Designing a nanobody against Paracoccus SoxS

The target is the SoxS protein of Paracoccus, or possibly one domain of it: MLALAVSAVPVGSAARAPADGIAPRGLALVMVDRAGCSFCDAWRREILPGYGAHAIGRALPLAVVPIDGPWPDGLVLDRAPQITPSFLILRDRVEIARLEGYPGARHFWAALDDLILAARPRGTG

The starting nanobody is: QVQLVESGGGLVRTGGSLRLSCAASGSISGILIVKWYRQAPGLQREWIATITLSGRTYYASSVEGRFTGSRENEETVYLYLNNLEPEDTAVYYCEVRLLVSGESYWGQGTQVTVSS

The two are predicted to dock like this:
Amino acid sequence: MLALAVSAVPVGSAARAPADGIAPRGLALVMVDRAGCSFCDAWRREILPGYGAHAIGRALPLAVVPIDGPWPDGLVLDRAPQITPSFLILRDRVEIARLEGYPGARHFWAALDDLILAARPRGTG
Amino acid sequence: QVQLVESGGGLVRTGGSLRLSCAASGSISGILIVKWYRQAPGLQREWIATITLSGRTYYASSVEGRFTGSRENEETVYLYLNNLEPEDTAVYYCEVRLLVSGESYWGQGTQVTVSS
Repeated sequence: MLALAVSAVPVGSAARAPADGIAPRGLALVMVDRAGCSFCDAWRREILPGYGAHAIGRALPLAVVPIDGPWPDGLVLDRAPQITPSFLILRDRVEIARLEGYPGARHFWAALDDLILAARPRGTG
Repeated sequence: QVQLVESGGGLVRTGGSLRLSCAASGSISGILIVKWYRQAPGLQREWIATITLSGRTYYASSVEGRFTGSRENEETVYLYLNNLEPEDTAVYYCEVRLLVSGESYWGQGTQVTVSS
């Protein structure tokens, strides 16, 4: 009854989205959530609908990851997240900044701006 | 390859205004942060303004209220210089941090000269 069929589809496009939703290069935001997290629900209600329209949201493609996993491959984090929600700013899948907790709709974007501003540029010379 | 071009400098009288621009071209994906600096002859380079990804702005006290930064788009940032004084005479530089690489690049500078 169970059959595994693997269909190879020729690639005709210029680019393909990564399987885990986090590009191997560039900037990204990972929102770490958990079921029953009221601040996570507030963020989803207050920020998520407008995320793609905000300048920061356009620069930081979003991925949502449960705190208990499964976690995407190849991430380099300073430490395992222990608070939900947590927001990880990644460059080339390496954590460069983190916001632990949701500060509310009024302060969320400014908090991300400040983290991006404080993050060190790569290749300081 | 990224190319940064500052422009808009010139000679103005005290009380005059100028608009500087910092434009990035080439194969870039966007500007993450722009910082403006200036350097008068014989002095160290001075930070004067920062424009963030979301368009928030920060200024040194020496220029706050007179200078205004704005982001035109992902490739161009302006700095409006108003109520210029002779002490504002300097070469003005932009430093750009790019989205993709996180690397910083400097322009060649644009001269601002304010006559009394």

Every structure and binding outcome here is computed, and none is measured. Residues are numbered sequentially along each chain, not by an antibody scheme.

In CDR2, Thr52, Ser54, Arg56 and Tyr58 make polar contacts with the target's acidic helical pair, Asp113 and Asp114, while Leu53 rests on target Ala55 and Ile56. CDR1 covers the target's hydrophobic Ile116 and Leu117. In CDR3, Leu99 touches target Leu27 and Ala59, while Arg97 and Gly102 hydrogen-bond to the backbone leading into the target's C-terminal tail. This design is the current lead as the mutations begin.

Can I order T52Y/S54E/L99V without expecting to lose binding?

Result: No, predicted binding drops sharply, and the mutant cannot be placed reliably. Binder Thr52 and Ser54 hydrogen-bond to target Asp113 in the current lead, so a bulky ring and a like charge may both fit poorly there.

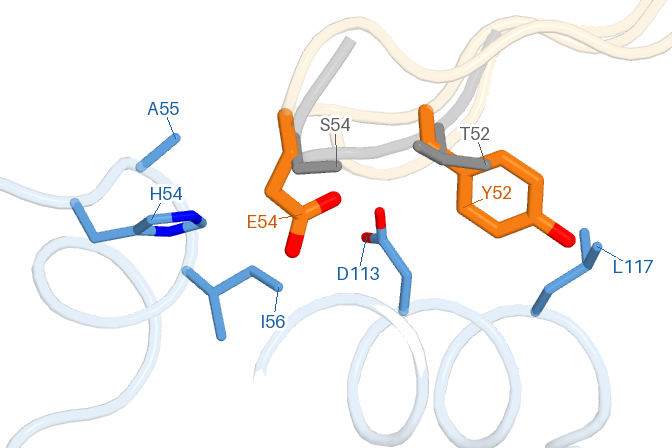
S54E/T52Y is overlaid on the earlier pose near target Ile56 and Asp113, with old side chains gray, new ones orange and target residues blue. Dashes in these pictures mark polar contacts in a single prediction; the discussion ignores those that don't recur across predictions.

Any predicted binding penalty from L32F/S101I/G102I?

Result: Yes, a penalty, and the pose is uncertain. In the current lead, Leu32 touches target Ile116 and Gly102 pairs backbones with target Arg122. A branched side chain replacing glycine could hinder that close approach.

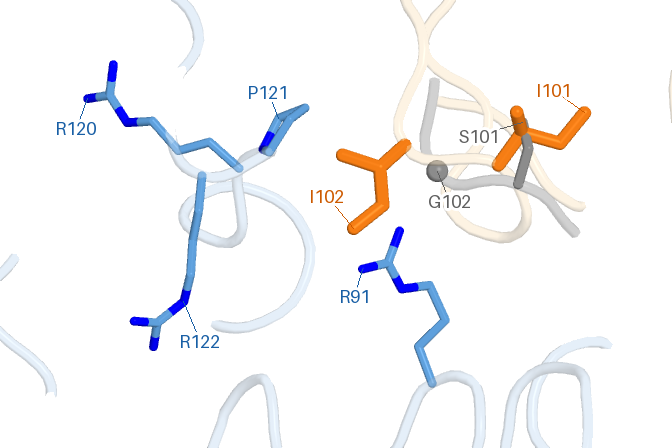
G102I/S101I is shown with target Arg91, Pro121 and Arg122.

After S54I/S101T/E103F, does predicted binding go down?

Result: No, it goes up, and this mutant becomes the current lead. Binder Ile54 trades serine's hydrogen bonds for packing against target Asp113, still touching Ile56. Binder Thr101 gains a backbone hydrogen bond to target Arg122, and Phe103 lies along the target's tail from Arg122 to Gly125, which glutamate hardly reaches. The added packing plausibly outweighs losses such as binder Leu32's contact with target Ile116.

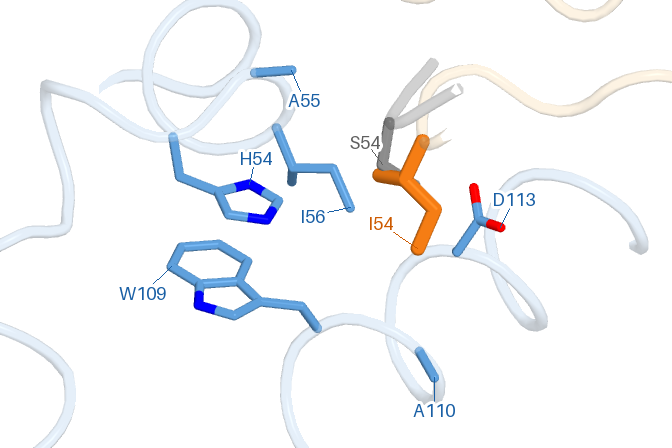
S54I is shown with target Ile56, Trp109 and Asp113.

Does L32Q/T57V push the modelled affinity up or down?

Result: Up, and both mutations carry forward. Neither binder position has a steady target contact beforehand; afterward, Gln32 only grazes target Ala59 and Val57 still has none. The contacts do not explain the gain.

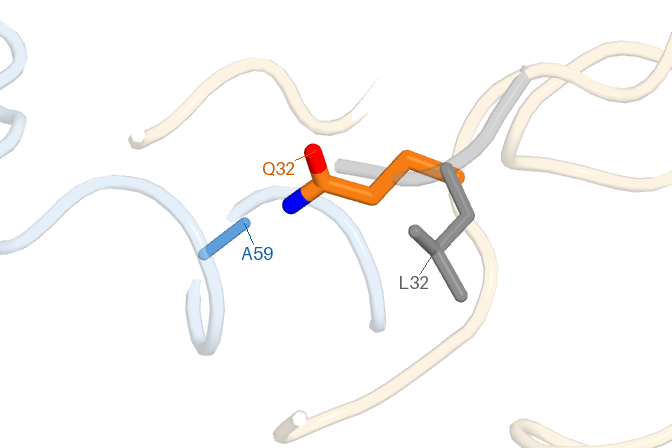
L32Q is shown with target Ala59.

Can I make T50G/R56E/G102D and expect to keep binding?

Result: No, binding likely falls steeply, and no dependable pose emerges. The current lead's Arg56 forms salt bridges with target Asp113 and Asp114, which would probably repel glutamate. The mutant also gives up the flexible glycine beside the target's tail.

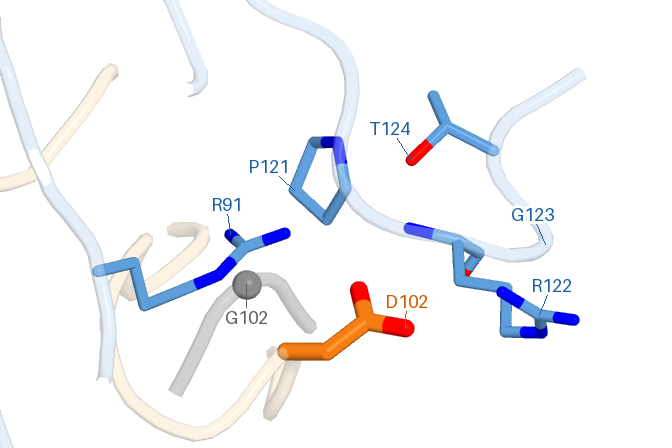
G102D is shown with target Arg91, Arg122 and Gly123.

Is a binding penalty expected from R97T/L99N/F103V?

Result: Yes, a large one, with the pose unresolved. In the current lead, Arg97 hydrogen-bonds to the backbone of target Ile116, Leu117 and Ala119, Leu99 sits among target Leu27, Ile96 and Ile116, and Phe103 covers the tail. Shorter or more polar replacements may undo these contacts.

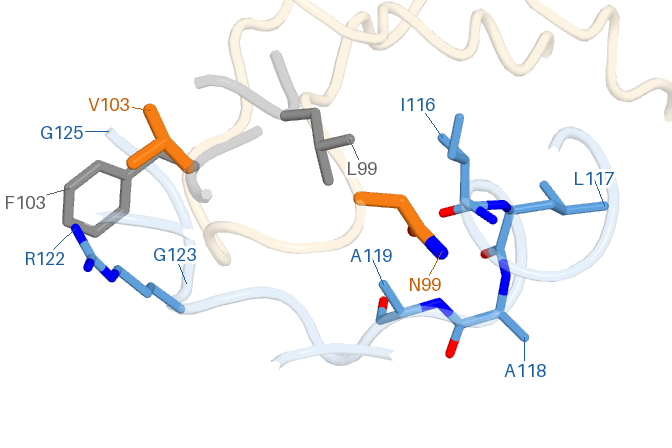
L99N/F103V is overlaid on the earlier pose near target Ile116, Arg122 and Gly123.

With R56N/V100F/Y105F, is binding predicted to fall?

Result: Yes, a long way, and the mutant has no trustworthy placement. Asparagine lacks the charge binder Arg56 offers the target's acidic pair. Changing binder Val100, on target Leu27, and binder Tyr105, on target Gly125, may also contribute.

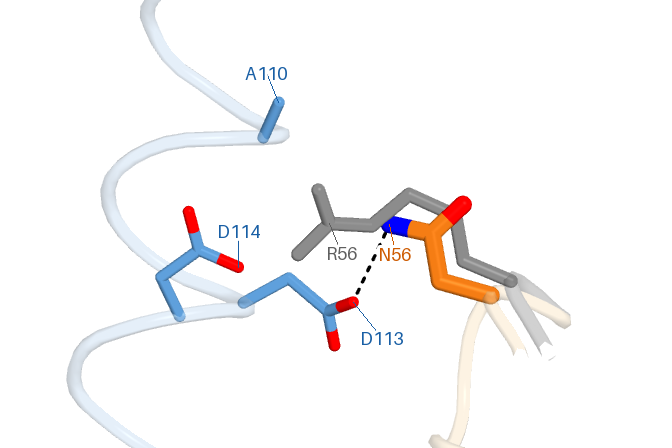
R56N is shown with target Ala110, Asp113 and Asp114.

Which way does T101W/G102D/S104Y move the computed affinity?

Result: Far down, leaving the pose in doubt. All three original residues hydrogen-bond to the target's tail through their backbones. Larger side chains may keep the two chains from lying close enough together.

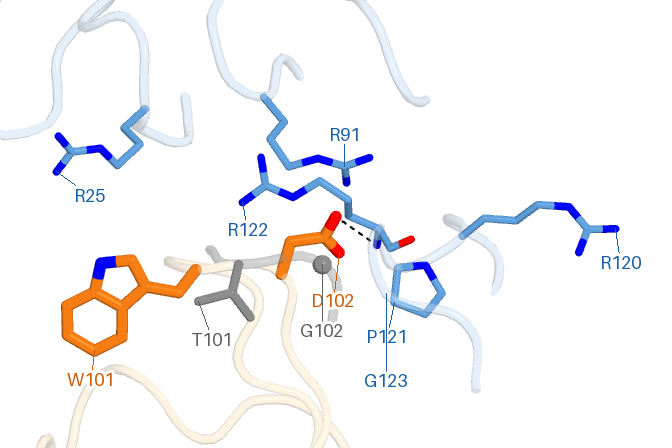
G102D/T101W is shown with target Arg91, Pro121 and Arg122.

Can I order T52D/V100F/F103Y without a predicted loss of binding?

Result: No, a large loss is predicted, with no reliable pose. Binder Thr52 hydrogen-bonds to target Asp113, so aspartate would probably bring like charges together. Any effect of the added bulk near target Leu27 and the tail cannot be separated out.

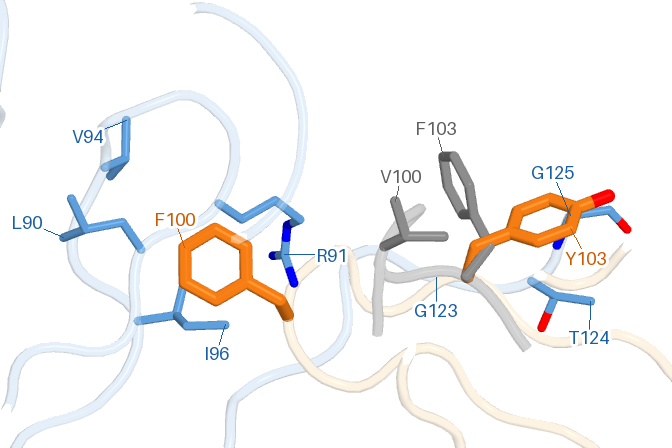
V100F/F103Y is overlaid on the earlier pose near target Arg91, Ile96 and Thr124.

Any cost to modelled binding from T52L/I54L/R56K?

Result: None, and no real bonus either, so the current lead stays. Binder Lys56 loses arginine's salt bridges and only brushes target Asp114. Binder Leu52 gives up a hydrogen bond but rests against both target aspartates, while Leu54 extends its packing to target His54 and Trp109. Broader packing may offset the lost polar contacts.

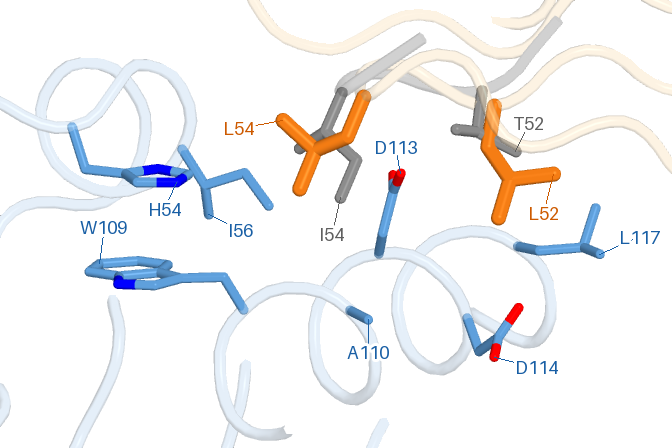
I54L/T52L is shown with target His54, Trp109, Asp113 and Asp114.

After V100L/F103W/Y105L, does computed binding weaken?

Result: Yes, it weakens. Binder Leu100 keeps valine's contact with target Leu27, but Trp103 misses target Arg122 and Leu105 loses target Gly125. Binder Thr101's hydrogen bond also disappears, suggesting a looser hold on the tail.

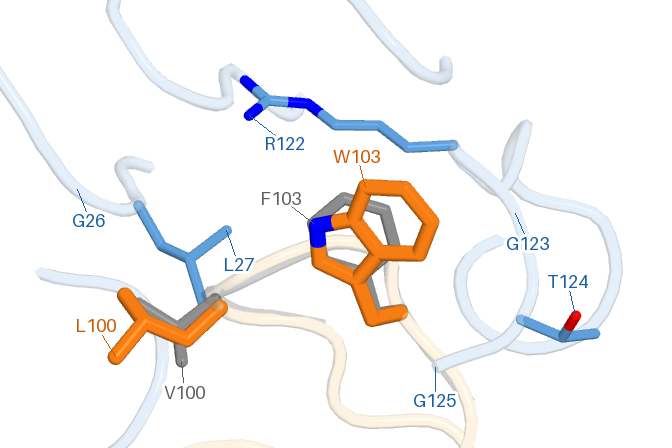
F103W/V100L is shown with target Leu27 and Arg122 through Gly125.

Would you expect L53Y/R56M/G102E to raise or lower affinity?

Result: The prediction is lower. Binder Tyr53 adds contact with target Ala55, and Glu102 gains a salt bridge to target Arg91. However, binder Met56 loses arginine's salt bridges, and Phe103 slips off target Arg122 and Gly123. An attractive new charge pair apparently does not cover those losses.

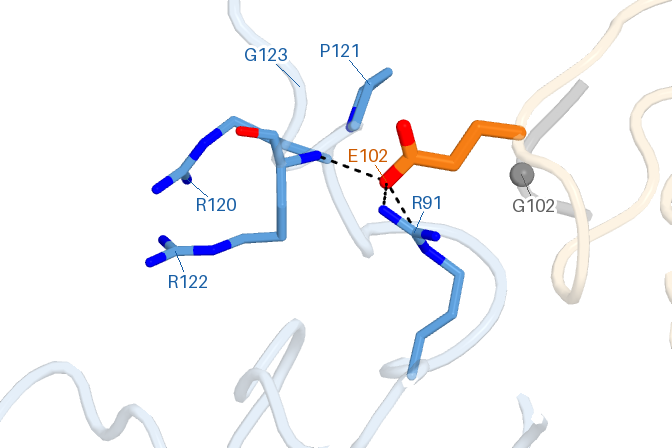
G102E is shown with target Arg91, Pro121 and Arg122.

Can I introduce I33A/T101G/F103E and expect binding to hold?

Result: No, predicted binding drops greatly. Binder Ala33 loses isoleucine's packing against target Ile116 and Leu117, Gly101 loses the hydrogen bond to target Arg122, and Glu103 has no steady hold on the tail. Binder Arg97 also sheds hydrogen bonds, so the damage seems widely spread.

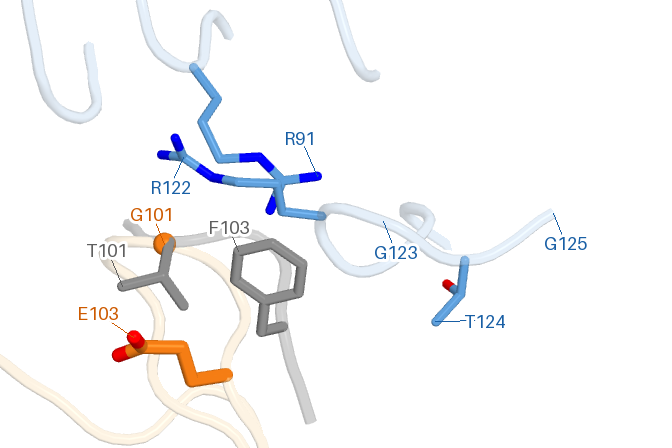
F103E/T101G is shown with target Arg91 and Arg122 through Gly125.

Does L53I/R56H/V100Y carry a predicted binding penalty?

Result: Yes, it does. Binder Ile53 swaps target Ile56 for Ile116 and a backbone hydrogen bond to Asp113, while binder Tyr100 stays on target Leu27. Binder His56 keeps none of arginine's contacts, which is the likeliest cause.

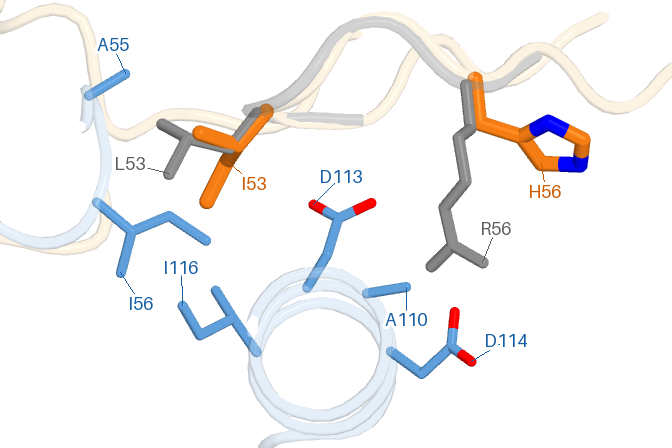
L53I/R56H is shown with target Ile56, Asp113, Asp114 and Ile116.

Following R56Y/F103M, does modelled binding go down?

Result: Yes, steeply, and the mutant finds no convincing pose. It removes both the charge facing the target's acidic pair and the flat ring lying along its tail, which may loosen separate parts of the interface at once.

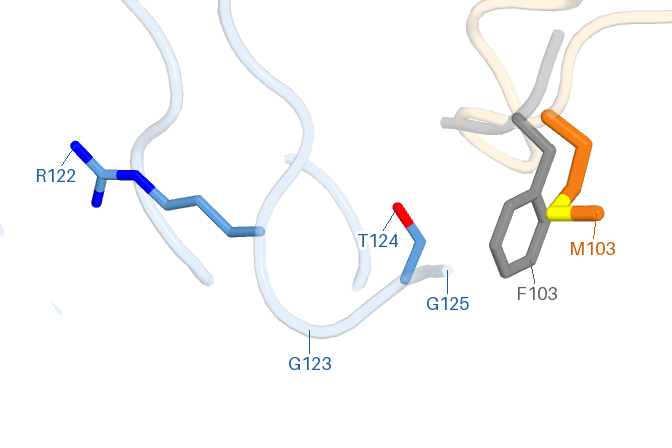
F103M is shown with target Arg122 through Gly125.

Does I33A/L53M/V100R send the predicted affinity up or down?

Result: Up, and this mutant becomes the current lead. Binder Met53 keeps target Ile56 and adds Ile116 and a backbone hydrogen bond to Asp113. Binder Ala33 largely withdraws from the helix, while Thr50 and Thr52 settle against target Leu117. Binder Arg100 only skims target Leu27, where valine packs, and Arg91. CDR2 may be taking over the surface that CDR1 vacates, which could explain why I33A is tolerated in this combination.

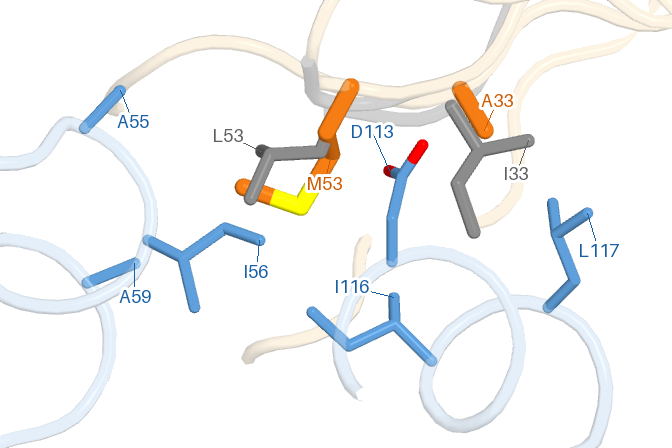
L53M/I33A is shown with target Ile56, Asp113, Ile116 and Leu117.

Can I order I54V/R56M/T101G without expecting weaker binding?

Result: No, binding likely drops a great deal, and the placement is uncertain. Valine has less reach than binder Ile54 toward target Ile56, methionine cannot form salt bridges, and glycine may slacken the loop beside target Arg122.

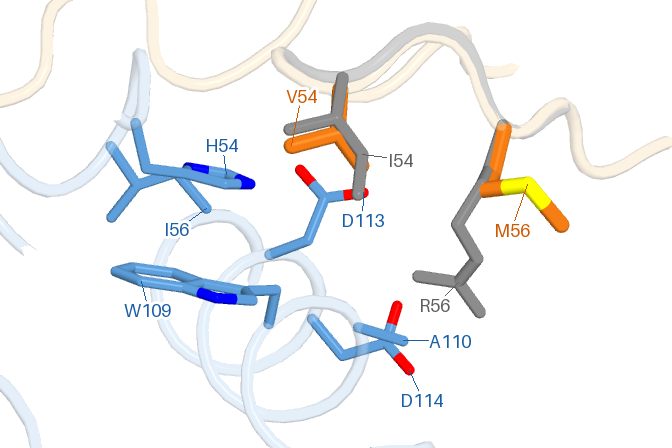
I54V/R56M is overlaid on the earlier pose near target Ile56, Asp113 and Asp114.

Any computed binding penalty from R97P/G102F/S104A?

Result: Yes, a heavy one, with no credible pose. Proline cannot reproduce binder Arg97's hydrogen bonds to target Leu117 and Ala119, and phenylalanine may crowd the backbone pairing with target Arg122. Binder Ser104 scarcely meets the tail in the current lead.

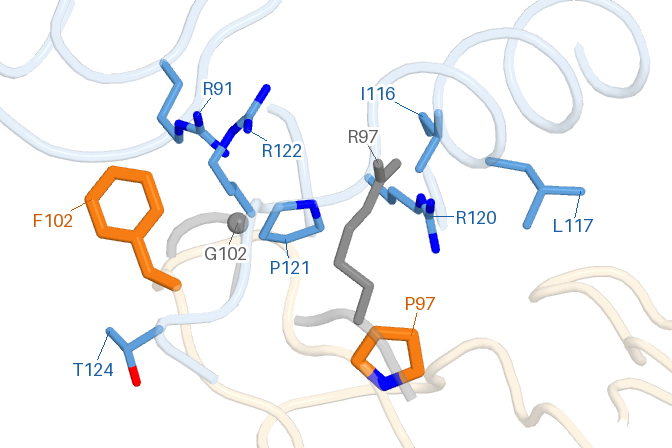
G102F/R97P is shown with target Leu117, Pro121 and Arg122.

The best design overall carries L32Q/I33A/L53M/S54I/T57V/V100R/S101T/E103F and is predicted to bind far better than the start, with moderate confidence in its interface: QVQLVESGGGLVRTGGSLRLSCAASGSISGIQAVKWYRQAPGLQREWIATITMIGRVYYASSVEGRFTGSRENEETVYLYLNNLEPEDTAVYYCEVRLLRTGFSYWGQGTQVTVSS

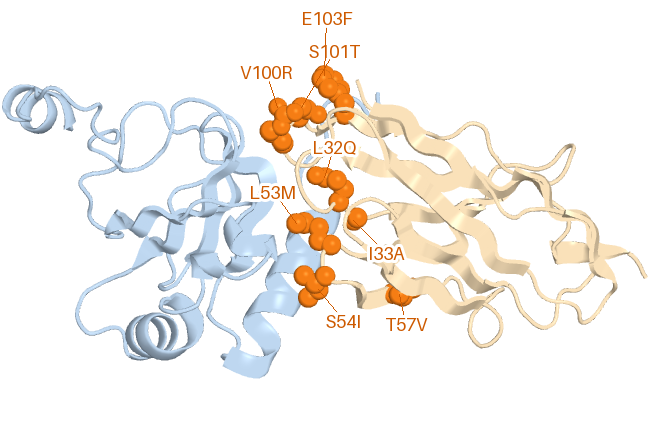
The final complex shows the target in pale blue, the binder in pale orange and the side chains that differ from the start as orange spheres.

The predictions favor a binder that holds both the target's helices and its tail, although mutations come in groups here, so each position's role is an inference. At the helices, they favor hydrophobic side chains at binder positions 53 and 54, here methionine and isoleucine, against target Ile56 and nearby Ile116. Binder Thr52, Tyr58 and Arg56 supply hydrogen bonds and positive charge to target Asp113 and Asp114. Every mutant replacing Arg56 fares worse except the one combining lysine with extra leucine packing.

In CDR3, the predictions favor Arg97 to reach the target's backbone, hydrophobic Leu99 against target Leu27 and Ile116, and Thr101, Gly102 and Phe103 to lay a close-fitting backbone and a flat ring along the tail. They argue against acidic residues at binder positions 52, 54 and 56, against adding a side chain at 102, and against replacing Phe103, even with another aromatic residue.